# Side-chain chemistry at a strand-and-loop site of a DUF3846 protein

A binder for this site must cover exposed hydrophobic side chains while accommodating the charges and backbone polar groups among them. The target is a DUF3846 domain-containing protein from Mucilaginibacter sp. JRF, and the binder is a 94-residue minibinder. Every structure and binding outcome described here is computed rather than measured.

Target sequence: MHLPKVITGILIDSTKKEINVIQVENTLRAICPLLDCKKIIELKLDGNTLCLDEQGLLDQSLDKKHFRFFEIQFKGNGLVLGKIKNGEFTNVSKSVAWVSERVTFL

Starting binder: QRLRAAAADAELRRYLRRNPREVYEALQLFLEALLSGDAGAFERVFENLRREHPEVYRAVVRRLKREFGEDIDVEEFVKSPEFRRRARRVVERQ

Structure prediction before any mutation:
């Protein structure tokens, strides 16, 4: 029996303008609410994964705040998790400092 | 000119919504080039985007112009010391 394990991630919270270590179940059902979206997309980040709202790149609605990462503006929140192994996310290996240095809140 | 710019923005946003994986795959290539800090990598990424993913190329161009000025030459700007310094700082903070 495989129970969802809890993994460590770094949440980029555009509404609160905070970057925090969090614990989350390693399921899309638990991750999607953190990003306030129905579907996520994954970007590889040097052995880690940036999870984003699939629609967050250029959505014109004004119902959420934005953050900038690598000079690219994304709507809503971001979640940094570890690399994907065997179809599952792993614990983040980057620090809050590493993420904070690359994020600007808008 | 504003009506044409707004129509192009709307078309681009519709494309992104219909083709999110393709857009993020191209964005992934851009990020890999940025992390490498190699100016030749940027040129290869933009060449690939123009040929294989013209709608994504337009999205990347539009985003950079919004960030850095509507009149910039995007492909030359990504080769500039200013852009490379920002990219290098990001990479060096690992």
């Amino acid at each position: 029996m495989h129970l969802p394990k809890v993994i460590t991630g770094i949440l980029i919270d555009s509404t609160k303008k905070e970057i925090n270590v969090i614990q989350v179940e390693n399921t899309l059902r638990a991750i999607c609410p953190l990003l306030d979206c129905k579907k996520i997309i994954e970007l590889k980040l040097d052995g880690n994964t940036l999870c984003l709202d699939e629609q967050g790149l250029l959505d014109q609605s004004l119902d959420k705040k934005h953050f900038r990462f690598f000079e690219i503006q994304f709507k809503g929140n971001g979640l940094v998790l570890g690399k994907i192994k065997n179809g599952e996310f792993t614990n983040v290996s980057k620090s809050v400092a590493w993420v904070s240095e690359r994020v600007t809140f808008l | 000119q504003r009506l044409r710019a707004a129509a192009a923005d709307a078309e681009l946003r519709r494309y992104l919504r219909r083709n999110p994986r393709e857009v993020y795959e191209a964005l992934q290539l851009f990020l890999e080039a940025l992390l490498s800090g190699d100016a030749g990598a940027f040129e290869r990424v933009f060449e690939n985007l123009r040929r294989e993913h013209p709608e994504v190329y337009r999205a990347v161009v539009r985003r950079l112009k919004r960030e850095f000025g509507e009149d910039i030459d995007v492909e030359e700007f990504v080769k500039s010391p200013e852009f490379r310094r920002r990219a290098r700082r990001v990479v060096e903070r690992q």

Initially, binder helix 1 meets the target loop around Leu58, while helix 2 crosses strands bearing target Ile41, Leu43 and Ile72. Each round makes substitutions in the best binder so far, called the reference.

## Round 1

The substitutions are p.Arg21Met, p.Val90Thr and p.Gln94Phe. Binder Arg21 packs against target Ile41 and pairs with Glu42; Val90 lacks stable contact, and Gln94 grazes target Arg102. The variant ranks lower, with no reliable placement. Losing the salt bridge may contribute, but the substitutions cannot be separated.

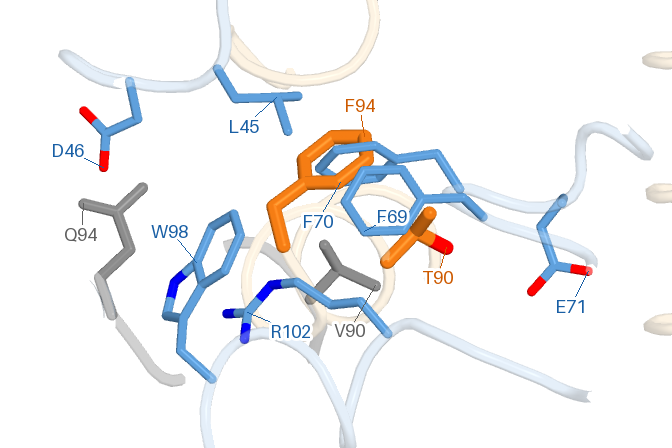
Substitutions p.Gln94Phe and p.Val90Thr overlaid on the earlier pose near target Phe70, Glu71 and Arg102, with old side chains gray, new ones orange and target residues blue. In every panel, a dashed line is a polar contact in that particular model; a bond that most other predictions lack is treated as absent in the text.

## Round 2

This round combines p.Arg13Gln, p.Leu35Glu and p.Glu67Tyr. Binder Arg13 lies against target Leu58 and Gln60, Leu35 against target Phe70, and Glu67 has no regular partner. The modelled interface improves, making this the reference. The binder shifts, losing its Arg21 salt bridge, and Glu35 hydrogen-bonds to the target Asp46 backbone. Gln13 and Tyr67 make no lasting contact, so the new bond is a plausible, unisolated cause.

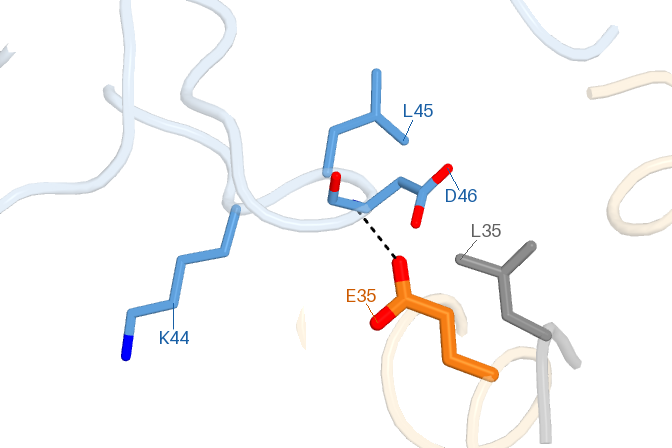
Substitution p.Leu35Glu beside target Lys44, Leu45 and Asp46, with the old binder overlaid on the new pose.

## Round 3

In helix 2, p.Leu31Arg replaces a residue resting on target Leu43, and p.Glu32Arg one without consistent contact. A large predicted loss follows, and the binding mode becomes uncertain. A charge at binder position 31 probably suits this hydrophobic patch poorly.

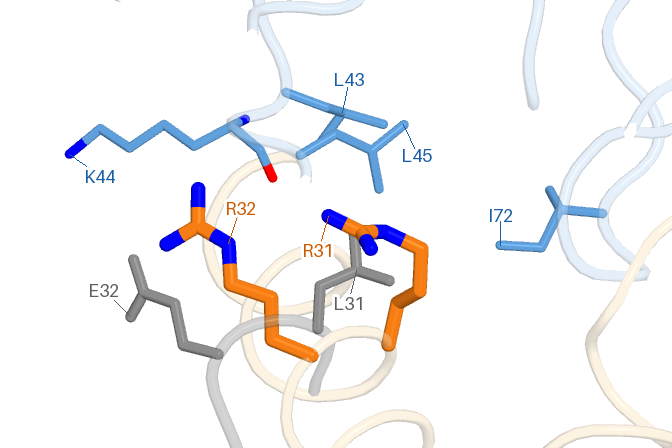
Substitutions p.Leu31Arg and p.Glu32Arg overlaid on the earlier pose near target Leu43 and Ile72.

## Round 4

Alone, p.Tyr24Ala removes a ring that contacts target Ile41, Leu43, Leu52 and Leu57 and hydrogen-bonds to the Leu57 backbone. The design ranks higher and becomes the reference. Ala24 keeps only target Ile41, but binder Arg21 regains target Glu42, and binder Leu31 reaches target Phe70 and Ile72. The smaller residue apparently lets the whole helix seat better.

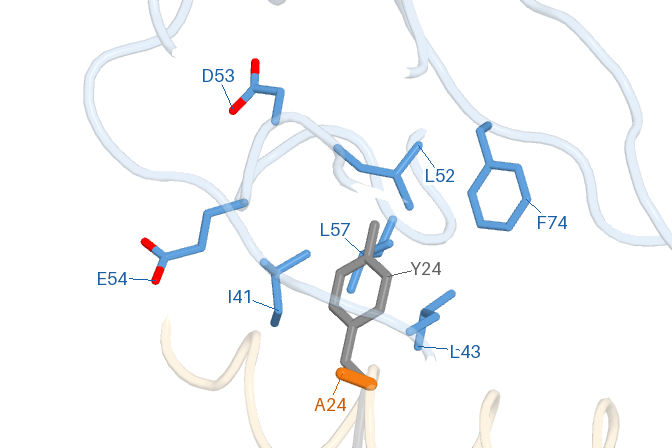
Substitution p.Tyr24Ala among target Ile41, Leu43, Leu52 and Leu57.

## Round 5

Here p.Ala6Gly, at a non-contacting loop position, accompanies p.Arg17Lys. Binder Arg17 hydrogen-bonds through its backbone to target Gln55 and pairs with Asp59. The result is a predicted gain, and both are carried forward. Lys17 keeps these interactions, adding packing against Gln55 and a bond to its backbone, although it approaches positively charged target Lys75. Lysine may fit this loop better, though Gly6 could contribute.

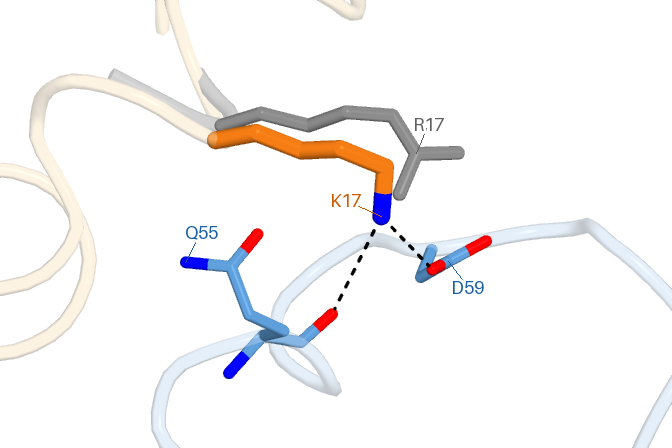
Substitution p.Arg17Lys with target Gln55 and Asp59.

## Round 6

Next come p.Ala5Tyr, outside the interface, and p.Leu16Trp, where leucine brushes target Leu58. The modelled interface deteriorates sharply. Trp16 covers target Leu57 and Leu58, but binder Lys17 loses its bond to the target Gln55 backbone, and binder Arg63 leaves Leu58. The indole may displace its neighbours.

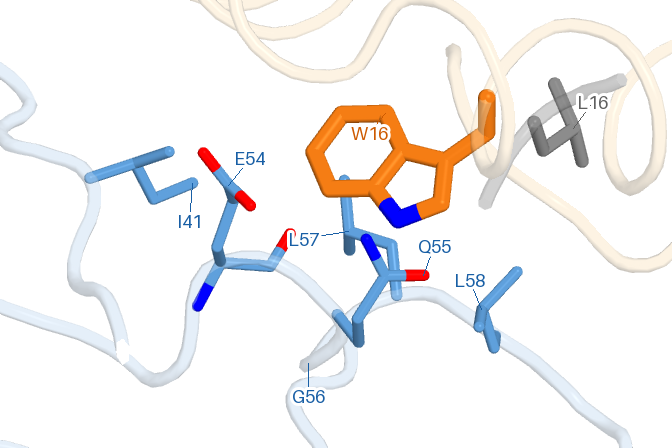
Substitution p.Leu16Trp near target Gln55, Leu57 and Leu58.

## Round 7

Substitution p.Ala24Phe enlarges the residue on target Ile41, while p.Val60Ala alters a non-contacting one. This variant ranks far lower. Phe24 recovers tyrosine's hydrophobic partners, but the binder moves and its Lys17 loses the hydrogen bonds to target Gln55. Together with round 4, this suggests that a ring here hinders seating.

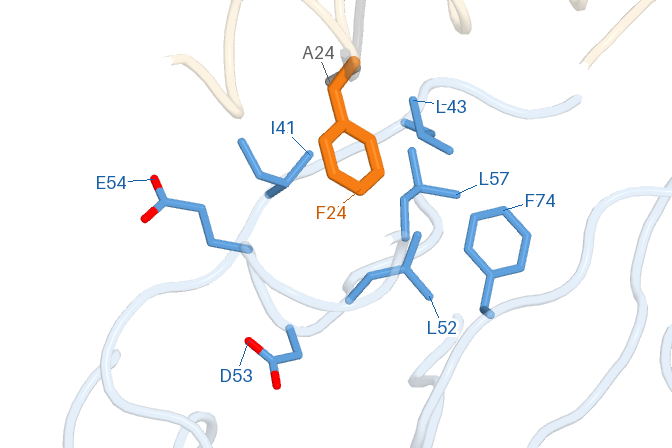
Substitution p.Ala24Phe among target Ile41, Leu43, Leu52 and Leu57.

## Round 8

Both p.Arg50Lys and p.Val91Phe affect residues without persistent target contact. The predicted loss is large. Phe91 reaches target Phe70, while binder Lys17 loses its links to target Asp59 and the Gln55 backbone. The added packing may come at the expense of those polar contacts.

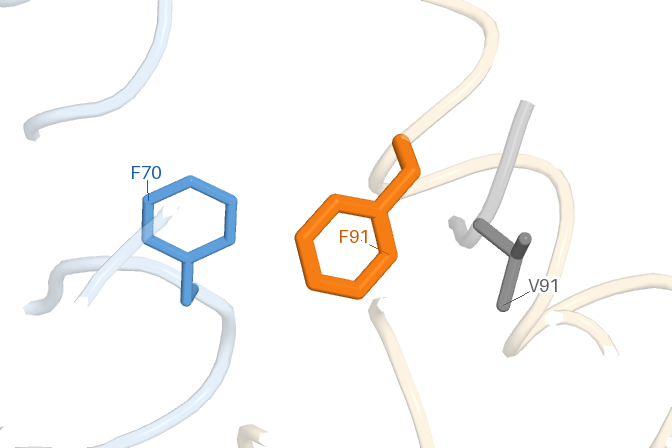
Substitution p.Val91Phe beside target Phe70, with the old binder overlaid on the new pose.

## Round 9

This round introduces p.Gln13Arg, p.Ala59Leu and p.Arg93His. Binder Gln13 skims target Leu58 and Asp59, Ala59 skims target Leu58, and Arg93 pairs with target Glu71. The modelled interface deteriorates markedly. Binder Arg13 and His93 lack stable contacts, and Leu59 still only grazes target Leu58. Mostly neutral histidine replaces arginine poorly, so the lost salt bridge is one likely contributor.

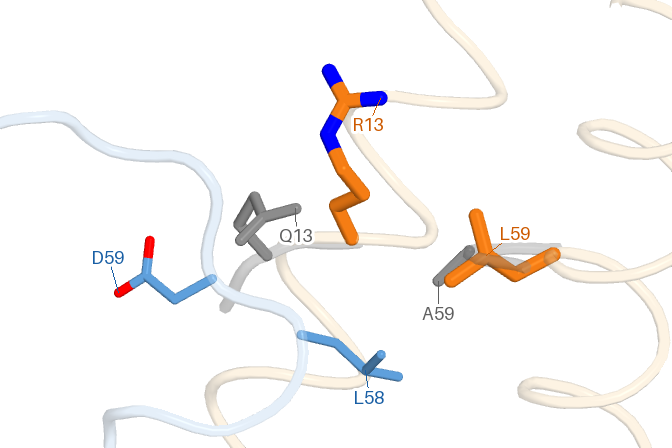
Substitutions p.Gln13Arg and p.Ala59Leu near target Leu58 and Asp59.

## Round 10

Substitution p.Val23Asn changes a residue nestled against target Leu57 and Leu58; p.Tyr67Arg and p.Val91Phe change non-contacting ones. The design ranks much lower and finds no dependable orientation. An amide would match those leucines poorly, but blame cannot be apportioned.

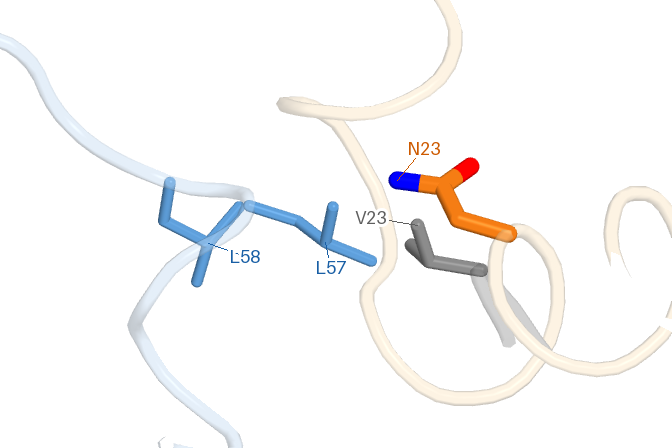
Substitution p.Val23Asn with target Leu57 and Leu58.

## Round 11

Together, p.Lys17Asn, p.Arg21Trp and p.Gln28Thr replace binder residues that engage, respectively, target Gln55 and Asp59, Ile41 and Glu42, and the Lys44 backbone. A large predicted loss results, with no trustworthy placement. Removing several polar anchors at once probably explains it.

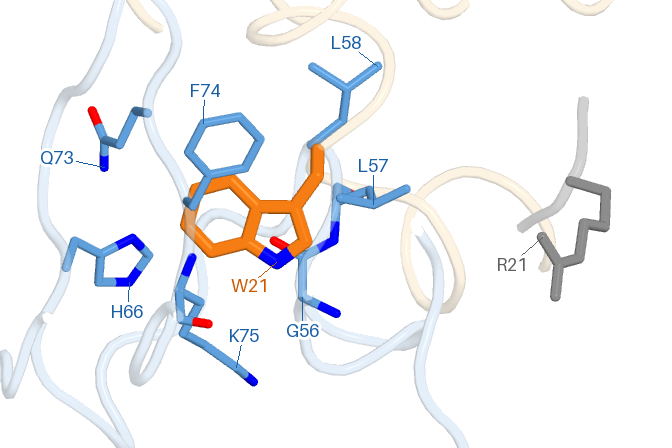
Substitution p.Arg21Trp overlaid on the earlier pose, with target Leu57, Leu58, Phe74 and Lys75.

## Round 12

Now p.Val23Asn, facing target Leu57 and Leu58, is paired with p.Val90Ile, against target Glu71. The modelled interface deteriorates greatly. Ile90 retains its contact, but Asn23 scarcely reaches Leu57, and binder Lys17 loses target Asp59. The leucines appear to need a nonpolar partner.

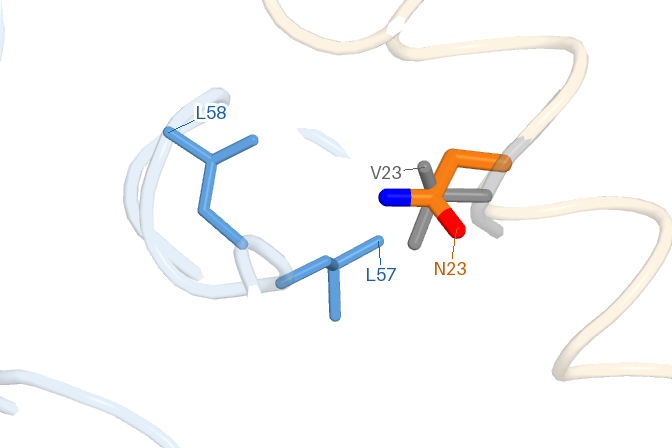
Substitution p.Val23Asn beside target Leu57 and Leu58.

## Round 13

By itself, p.Lys17Glu reverses the charge of the residue engaging target Gln55 and Asp59 near Lys75. The variant ranks lower. Glu17 merely brushes Gln55, and the salt bridge disappears. Complementing Asp59 seems to matter more than avoiding Lys75.

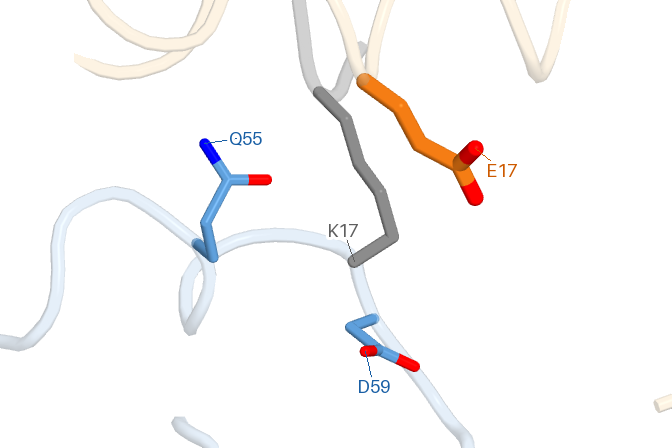
Substitution p.Lys17Glu with target Gln55 and Asp59.

## Round 14

Substitution p.Val91Phe is tested alone, at a position without regular target contact. The predicted loss is large. Phe91 meets target Asp46 and Phe70, while binder Lys17 again loses target Asp59 and the Gln55 backbone. This substitution could therefore account for rounds 8 and 10, perhaps by tilting the binder.

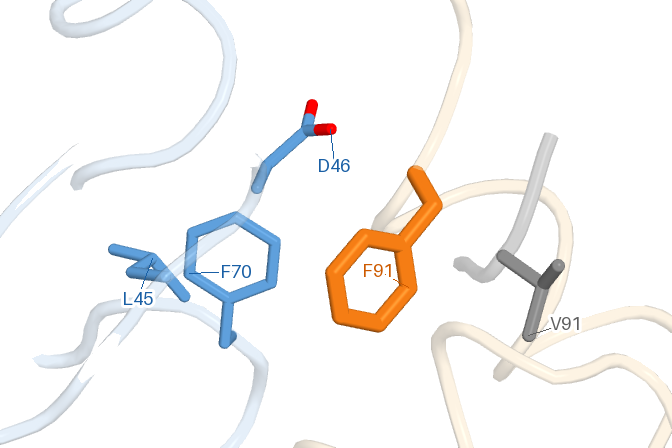
Substitution p.Val91Phe near target Asp46 and Phe70, with the old binder overlaid on the new pose.

## Round 15

The substitutions are p.Leu3Val, away from the target, p.Leu27Tyr, on target Leu57 and Ile72, and p.Leu34Phe, on target Phe70. The design ranks far lower. Tyr27 additionally reaches target Leu43, Leu58 and Phe74, and Phe34 adds target Glu71 and Ile72, yet binder Lys17 loses its hydrogen bonds and salt bridge. The rings may prop the binder away from that loop.

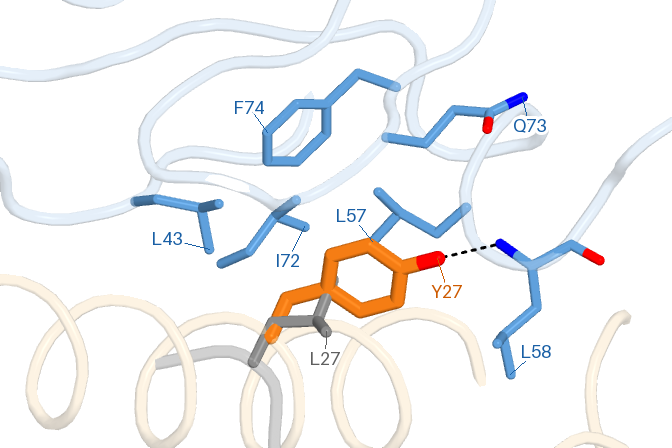
Substitution p.Leu27Tyr among target Leu43, Leu57, Ile72 and Phe74.

## Round 16

Non-contacting p.Leu3Tyr joins p.Pro20Trp and p.Ala24Val, whose original residues rest on target Glu54 and Ile41, respectively. The modelled interface deteriorates severely, leaving the orientation unresolved. Crowding at the start of helix 2 is a possible cause.

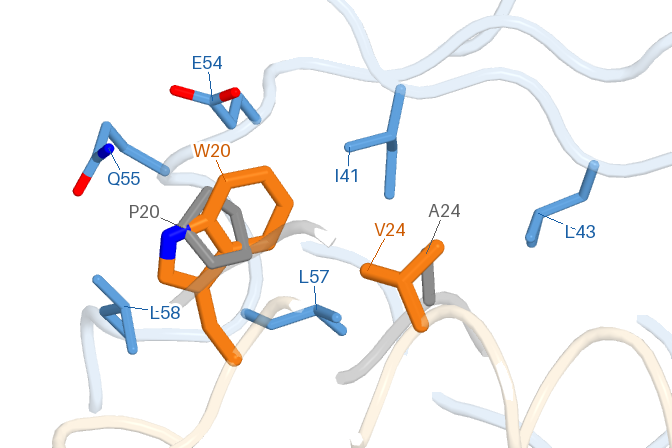
Substitutions p.Pro20Trp and p.Ala24Val near target Ile41, Glu54 and Leu57.

## Round 17

Substitution p.Arg4Phe alters a non-contacting loop residue, and p.Gln28Ile one that hydrogen-bonds to the target Lys44 backbone. The variant ranks much lower. The binder docks differently, with Phe4 on target Glu71 and Ile28 among target Leu43, Leu45, Phe70 and Ile72. Isoleucine cannot make glutamine's bond, which may have held the helix in register.

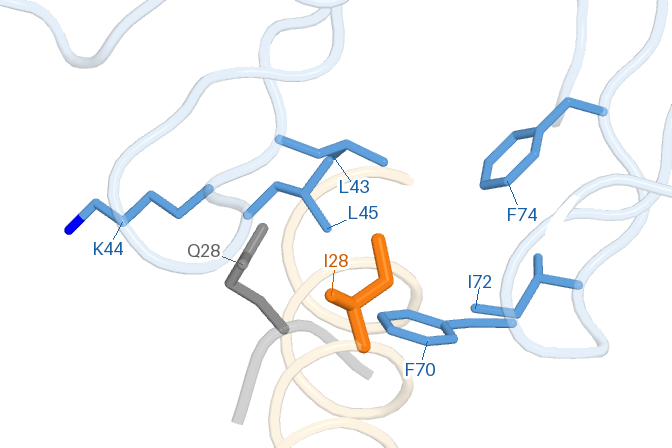
Substitution p.Gln28Ile near target Leu43, Lys44 and Phe70, with the old binder overlaid on the new pose.

## Round 18

Substitution p.Phe30Asp replaces a residue that only lightly touches target Ile72. A large predicted loss follows, without a credible docked position. That slight contact does not explain the outcome; the phenylalanine may support the binder's own core.

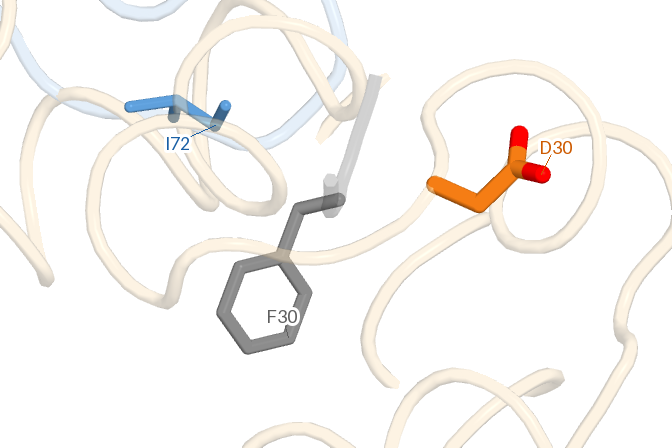
Substitution p.Phe30Asp overlaid on the earlier pose near target Ile72.

## What the predictions favor

The best design is the reference from round 5, carrying p.Ala6Gly, p.Arg13Gln, p.Arg17Lys, p.Tyr24Ala, p.Leu35Glu and p.Glu67Tyr. It ranks far higher than the start, with a confidently predicted interface.

Final binder: QRLRAGAADAELQRYLKRNPREVAEALQLFLEALESGDAGAFERVFENLRREHPEVYRAVVRRLKRYFGEDIDVEEFVKSPEFRRRARRVVERQ

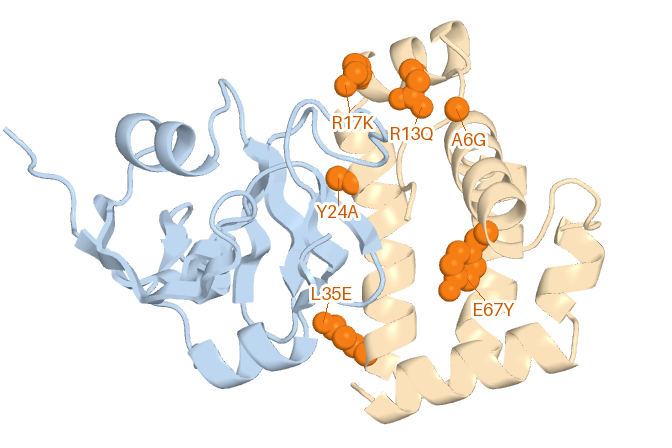
The final complex, with the target pale blue, the binder pale orange and side chains differing from the start as orange spheres.

The predictions favor a helix with modestly sized nonpolar residues: binder Val23, Leu27, Leu31 and Leu34 cover target Leu57, Leu58, Ile72, Leu43 and Phe70. Binder position 24, over target Ile41, does best with alanine, the clearest individually demonstrated gain.

Polar anchors surround this strip. Binder position 17 favors a positive charge for target Asp59, with lysine also engaging Gln55. Binder Arg21 and Arg93 complement target Glu42 and Glu71, while binder Gln28 and Glu35 bond to the target backbone at Lys44 and Asp46, although these were changed only in combinations.

The models disfavor aromatic rings at binder positions 24 and 91, acidic residues at 17 and 30 and, less certainly, polar residues at 23 and 31 or added bulk at 16, 20, 27 and 34. Above all, they disfavor extra packing that costs binder Lys17 its hold on the target loop.